# Substitutions in a nanobody designed against nitrogen utilization protein B

The target was nitrogen utilization protein B from Candidatus Pelagibacteraceae.

Target sequence: MKSRTRTKLVQKIYEKTKNPDGVIDFGKDPYIRHIKKVFKGYFEQEEQLNEILSKSLSNEIKQKNLDSLLNIILKTSIYELKFCEKIPFKVVINQYLDVTAQFYGNDQKRLVNGVLDNVAKSINLSN

Starting nanobody, numbered sequentially along the chain: QVQLVESGGGLVQAGDSLRLSCAASGRTSSLFAMGWFRQAPGKERERVASIILRDSATDYADSVKGRFTISRDNAKRTLYLQMNTLKPEDTAVYYCAALDWDADLYWGQGTQVTVSS

Co-folded model of the target and the binder:
């Protein structure tokens, strides 16, 4: 599964977030089942994703002040780390760093890497 | 299917301003984001500025913050990069890029900007 699939997934979540009443057309993708699974799970678990993200941010960074797209990248990647157990954490992290790099510079990539490293460690400790 | 054509490059002196334009044609209503990239000789292509079209959220590379401004004229389907206080380090080929809602990436041919001291 390539980072382009995850870019499409993030774009669909963004679309739904910006227009909650709209109908989402997922189009075609070899990994369409994964896209639909994470899309549904993101919104079902969004309260928990918000809580995890808020705890993972430094005191200097408020979740409400993040760009909409960056917030979605972070929560979507947290969902995959926590609920997509068959995918290695390193693969998830590297793929979402690639998605982030399409839109953001080094500061935001470091933020994403730091948050996802922390979440991955937290999941390992509770297992 | 989106075509991007850059213009406005040239030779200028340090401290000057220059405005790049990117004319977009084709299925431009399918675009999610647009941006400017640059590549200097012997260096990797780097992102300079980007804009998410729906919410107008922008992001800038640290090296250009405060000096460069990305903007779009929706009526003319044109993306702009206003470059102020140019430095020799800004010398590069500048590329317009667009990302559609299917995560397909489109590039222009590039326009040369040369800043002499």
């Amino acid at each position: 599964m390539k980072s382009r699939t995850r870019t499409k997934l993030v774009q669909k979540i963004y679309e739904k977030t910006k227009n909650p009443d709209g109908v989402i057309d997922f189009g075609k993708d070899p990994y369409i089942r994964h896209i639909k699974k994470v899309f549904k799970g993101y919104f079902e678990q969004e309260e928990q994703l918000n809580e995890i993200l808020s705890k993972s941010l430094s005191n200097e960074i408020k979740q409400k002040n993040l760009d909409s797209l960056l917030n979605i990248i972070l929560k979507t990647s947290i969902y995959e780390l926590k609920f997509c157990e068959k995918i290695p954490f390193k693969v998830v992290i590297n793929q979402y760093l690639d998605v982030t790099a399409q839109f953001y510079g080094n500061d935001q990539k470091r933020l994403v890497n730091g948050v996802l490293d922390n979440v991955a460690k937290s999941i390992n400790l509770s297992n | 299917q989106v075509q991007l054509v850059e213009s406005g490059g040239g030779l200028v002196q340090a401290g000057d301003s220059l405005r790049l334009s990117c004319a977009a044609s084709g299925r431009t209503s399918s675009l999610f984001a647009m941006g400017w990239f640059r590549q200097a000789p012997g260096k990797e292509r780097e992102r300079v500025a980007s804009i998410i079209l729906r919410d107008s959220a922008t992001d800038y590379a640290d090296s250009v913050k405060g000096r460069f401004t990305i903007s779009r004229d929706n009526a003319k389907r044109t993306l702009y990069l206003q470059m102020n206080t140019l430095k020799p380090e800004d010398t590069a080929v500048y590329y317009c890029a667009a990302l559609d809602w299917d995560a397909d990436l489109y590039w222009g041919q590039g326009t040369q900007v040369t800043v002499s001291s």

All structures and effects on binding were computed predictions, not measurements.

## 1. S50M+L105M

Binder Ser50 in CDR2 hydrogen-bonded to the backbone of target Phe103, while Leu105 in CDR3 made no stable contact. Predicted affinity was higher, and this candidate became the reference. Met50 lay against Phe103, and Met105 still had no steady partner. A nonpolar side chain may suit this aromatic surface, although neither substitution was tested alone.

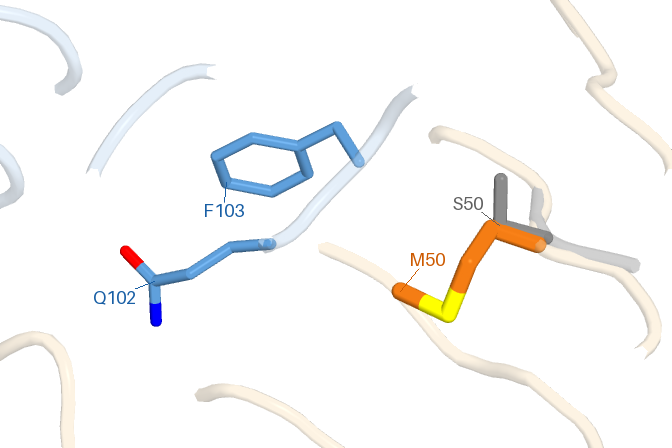
S50M beside target Gln102 and Phe103, with the old side chain gray, the new one orange and target residues blue. Only one of the repeated predictions is pictured each time, with dashes for its possible hydrogen bonds; the text goes by what most predictions agree on, which may be fewer bonds.

## 2. D102E+A103V

In CDR3, the backbone of Asp102 bonded to target Arg4; Ala103 touched target Thr7 and Lys8 and made a backbone hydrogen bond to Gln11. The calculation disfavored the pair. Glu102 added a salt bridge to Lys8 and Val103 reached Arg4, but the Gln11 bond and several CDR2 contacts disappeared. Branched valine may have shifted the loop against the target helix.

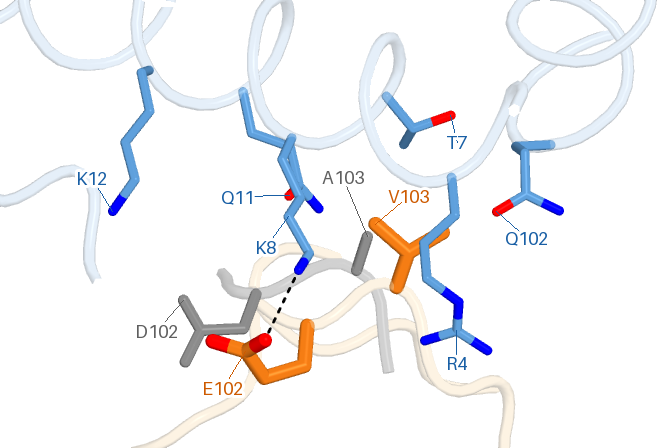
D102E+A103V near target Arg4, Thr7, Lys8 and Gln11.

## 3. A33N

Ala33 in CDR1 only grazed target Phe103. With asparagine there, predicted affinity was much lower. Asn33 met Phe103 more fully and binder Met50 reached target Tyr104, but binder Ile52 lost Phe103, and hydrogen bonds to target Gln11 and Gly105 vanished. These shifts did not clearly explain so large a drop.

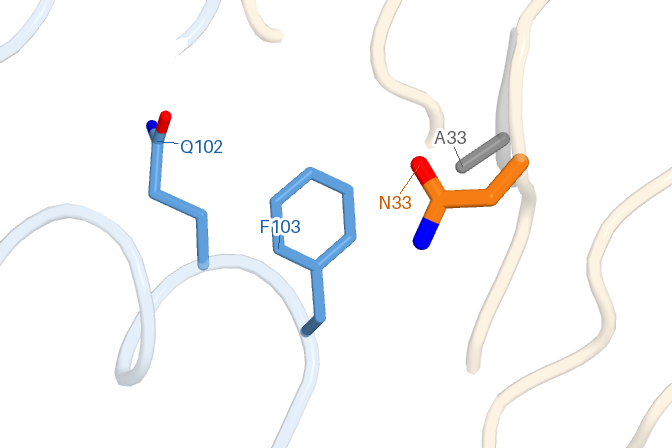
A33N beside target Gln102 and Phe103.

## 4. L99M+A103E

CDR3 residue Leu99 rested against target Phe103, and Ala103 contacted target Thr7, Lys8 and Gln11. This candidate was strongly disfavored by the calculation. Met99 added target Gln102, and Glu103 formed a salt bridge to target Arg4 and a hydrogen bond to Thr7. However, Glu103 lacked the Lys8 and Gln11 contacts, and binder Asp102 lost its backbone bond to Arg4. As with valine, position 103 may have been too crowded, though Met99 could have contributed.

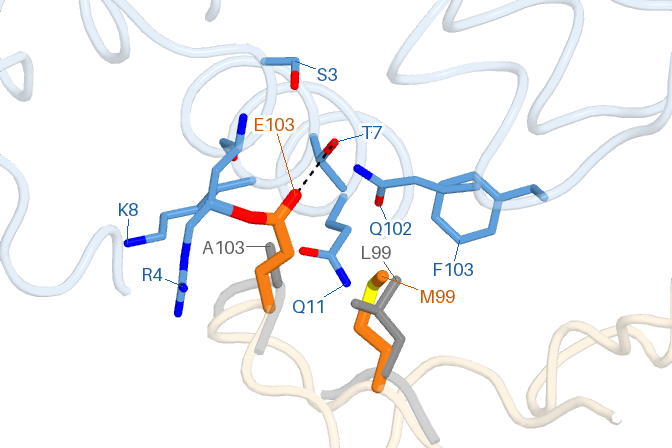
L99M+A103E near target Arg4, Thr7, Gln102 and Phe103.

## 5. A33N+R54L

Binder Ala33 lightly touched target Phe103; Arg54 in CDR2 lay along target Tyr14 and Lys18, hydrogen-bonding to the lysine's backbone. Predicted affinity rose, making this the new reference. Asn33 contacted Phe103, while Leu54 retained both neighbors without the hydrogen bond. Because candidate 3 differed only in keeping Arg54, leucine accounted for the reversal. It plausibly preserved nonpolar contact while removing a positive charge beside Lys18.

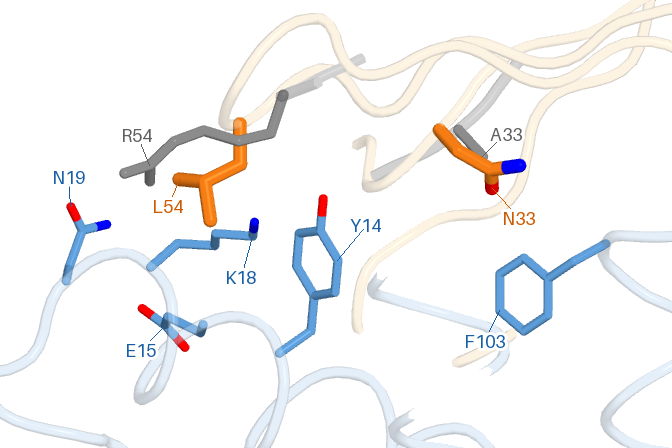
A33N+R54L with target Tyr14, Lys18 and Phe103.

## 6. N33H

Binder Asn33 sat against target Phe103. Histidine left predicted affinity essentially unchanged, and the reference was retained. His33 kept that contact, and binder Ala103 gained a backbone bond to target Gln102. With Leu54 present, the site apparently accepted either polar side chain.

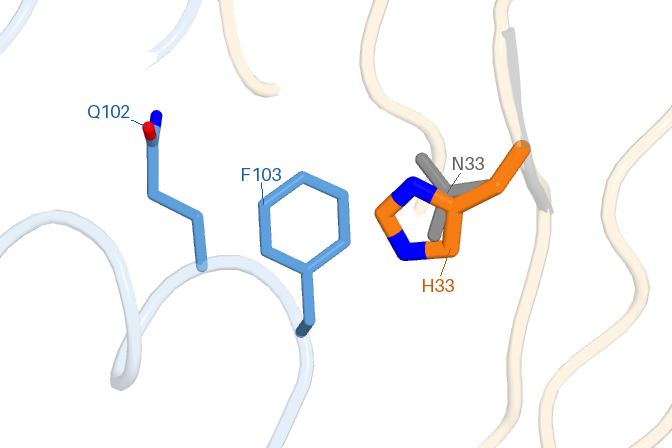
N33H beside target Gln102 and Phe103.

## 7. W101E

Trp101 in CDR3 covered target Gln11 and Glu15. The calculation heavily disfavored glutamate, which merely brushed target Lys8 and Gln11. The substitution probably cost a broad aromatic contact with the helix, and may also have brought negative charge too near Glu15.

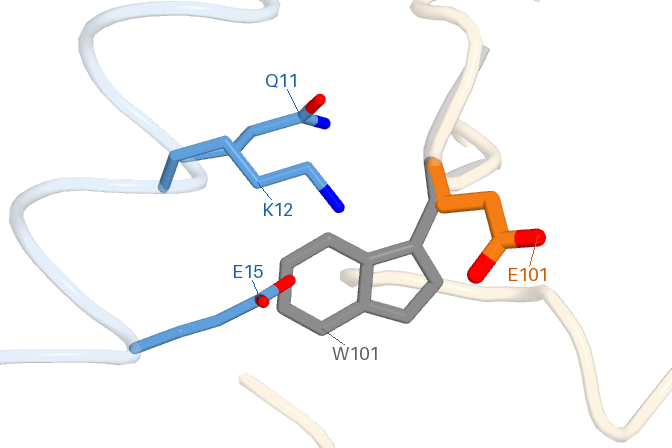
W101E near target Gln11, Lys12 and Glu15.

## 8. L54I+D104G

Binder Leu54 contacted target Tyr14 and Lys18, and Asp104 in CDR3 formed a salt bridge with target Arg4. Predicted affinity fell sharply. Ile54 kept only Tyr14, and Gly104 had no lasting contact. Binder Asp100 also lost its bond to target Gln11, and Ala103 parted from Arg4 and Thr7. Removing the salt bridge and adding flexibility may have loosened CDR3, but the isoleucine's share was unresolved.

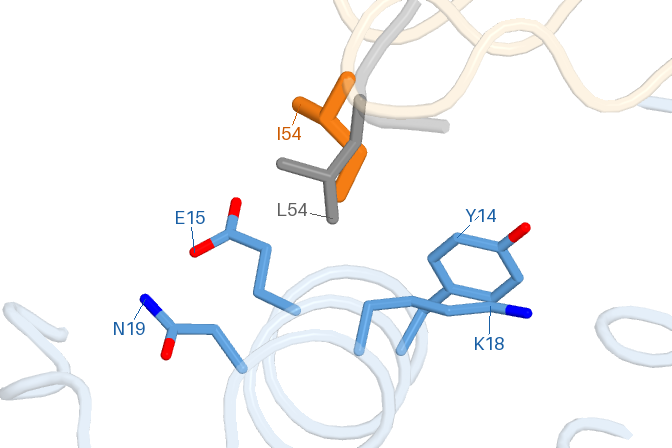
L54I near target Tyr14, Glu15 and Lys18.

## 9. F32Y+A57V

Phe32 in CDR1 nestled among target Gln11, Tyr14 and Phe103, while Ala57 in CDR2 was at the edge of Tyr14. The pair was strongly disfavored by the calculation. No reliable binding arrangement emerged, so new contacts could not be assigned. A hydroxyl in a largely nonpolar pocket or extra bulk at position 57 might have been responsible.

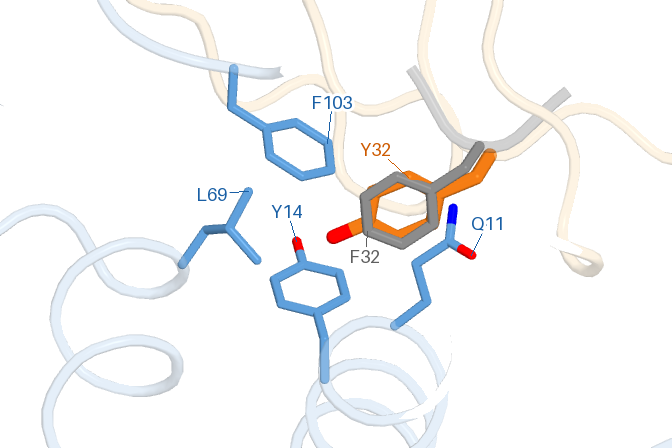
F32Y with target Gln11, Tyr14, Leu69 and Phe103.

## 10. D59S

Asp59 in CDR2 touched target Tyr104 and Asp67, placing two negative charges close together. Serine gave higher predicted affinity and was carried forward in the reference. Ser59 hydrogen-bonded to Asp67, and binder Ala103 gained a backbone bond to target Gln102. Exchanging repulsion for a hydrogen bond was the likely benefit.

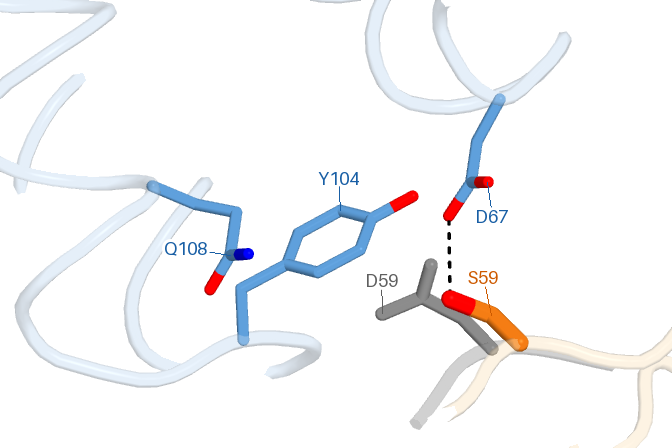
D59S near target Asp67, Tyr104 and Gln108.

## 11. I52V+S59A

In CDR2, Ile52 bridged target Tyr14 and Leu69, and Ser59 bonded to target Asp67. Predicted affinity was lower for this candidate. Val52 no longer reached Leu69, Ala59 only skimmed Asp67 and Tyr104, and binder Met50 lost target Phe103. Either truncation could have mattered, since each removed an interaction.

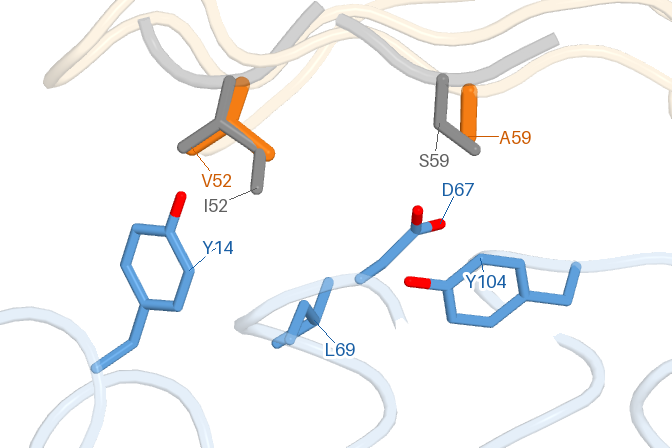
I52V+S59A with target Tyr14, Asp67, Leu69 and Tyr104.

## 12. D55Y

Asp55 in CDR2 lay against target Tyr14 and Lys18, hydrogen-bonding to the first and forming a salt bridge with the second. Tyrosine lowered predicted affinity substantially. It retained only a packing contact with Lys18, suggesting that aromatic bulk could not replace a carboxylate serving two polar partners.

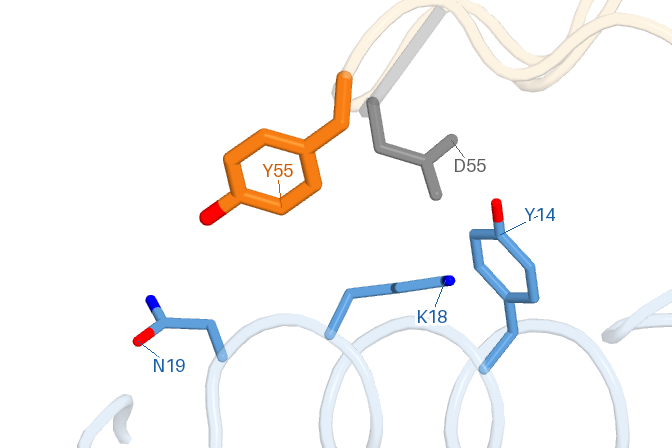
D55Y near target Tyr14, Lys18 and Asn19.

## 13. A57G+D102E

Binder Ala57 made marginal contact with target Tyr14. Asp102 formed salt bridges with target Arg4 and Lys8, plus a backbone bond to Arg4. The calculation showed no clear preference, so the reference stood. Gly57 had no steady contact, while Glu102 kept the backbone bond and the Lys8 bridge. This tolerance pointed to A103V as the likelier liability in candidate 2, although the backgrounds differed.

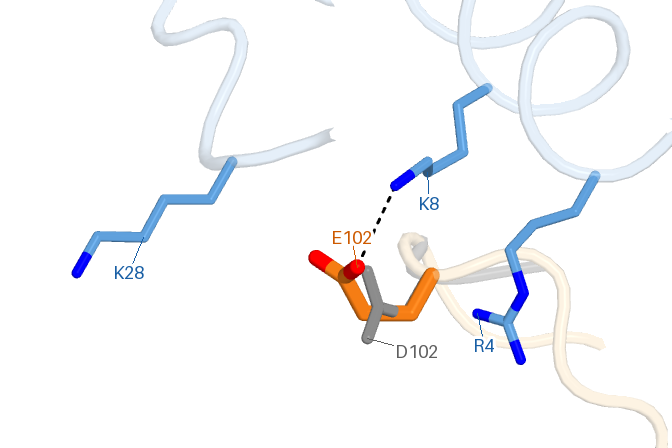
D102E near target Arg4 and Lys8.

## 14. D102A

Binder Asp102 again started with its salt bridges to target Arg4 and Lys8 and its backbone bond to Arg4. Predicted affinity was about the same with alanine, which was not adopted. Ala102 preserved only the backbone bond, so the salt bridges apparently added little, perhaps because water competed for these charges.

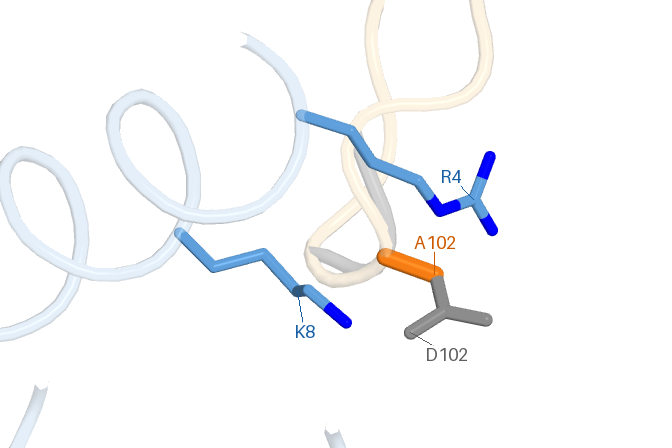
D102A near target Arg4 and Lys8.

## 15. F32M+D104Q

Binder Phe32 contacted target Gln11, Tyr14, Leu69 and Phe103, and Asp104 paired with target Arg4. Much lower affinity was predicted. Met32 kept the same neighbors, but Gln104 scarcely reached Arg4, and binder Leu54 lost target Tyr14 and Glu15. As in candidate 8, losing the Arg4 salt bridge was a plausible cause, although the missing aromatic ring could also have mattered.

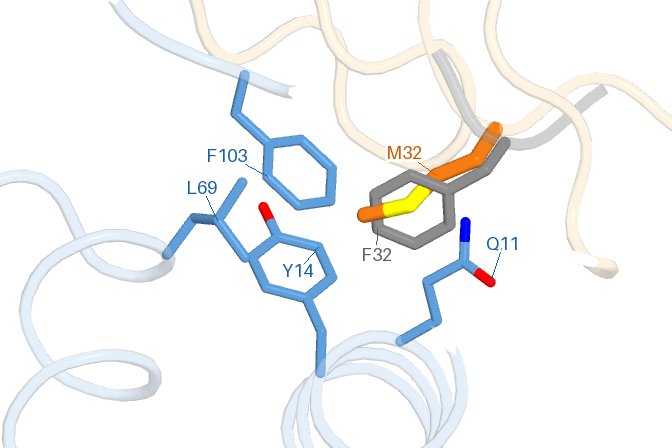
F32M with target Gln11, Tyr14, Leu69 and Phe103.

## Final design and target preferences

Candidate 10, carrying A33N+S50M+R54L+D59S+L105M, was the best overall. Its interface was modelled with confidence, and its predicted affinity was much higher than that of the starting nanobody.

Final sequence: QVQLVESGGGLVQAGDSLRLSCAASGRTSSLFNMGWFRQAPGKERERVAMIILLDSATSYADSVKGRFTISRDNAKRTLYLQMNTLKPEDTAVYYCAALDWDADMYWGQGTQVTVSS

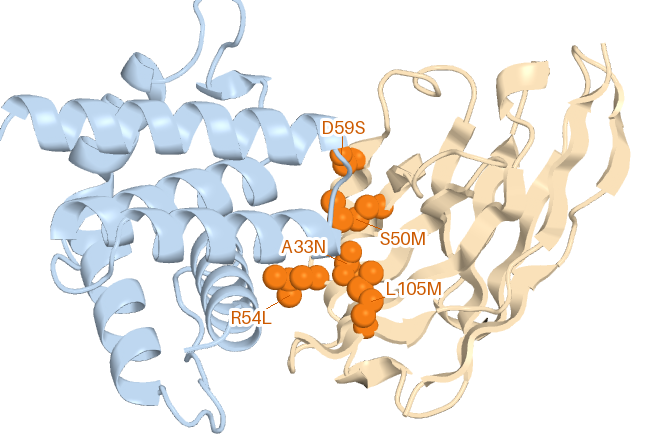
The final complex, with the target pale blue, the binder pale orange and side chains that differ from the start as orange spheres.

The predictions favored nonpolar coverage of target Tyr14, Leu69 and Phe103, supplied by binder Phe32, Met50, Ile52, Leu54 and Leu99, with the large Trp101 ring over target Gln11 and Glu15. They also favored specific polar partners: binder Asp55 for target Tyr14 and Lys18, a small neutral hydrogen-bond donor at binder position 59 for target Asp67, and probably binder Asp104 for target Arg4. Binder position 102 tolerated aspartate, glutamate or alanine, and position 33 accepted asparagine or histidine alongside Leu54.

The calculations argued against acidic residues at binder positions 59 and 101, tyrosine at 55, and Asn33 combined with Arg54. Enlarging Ala103, shortening Ile52 and replacing Phe32 or Asp104 were also disfavored, with less certainty because each was tested only alongside another substitution.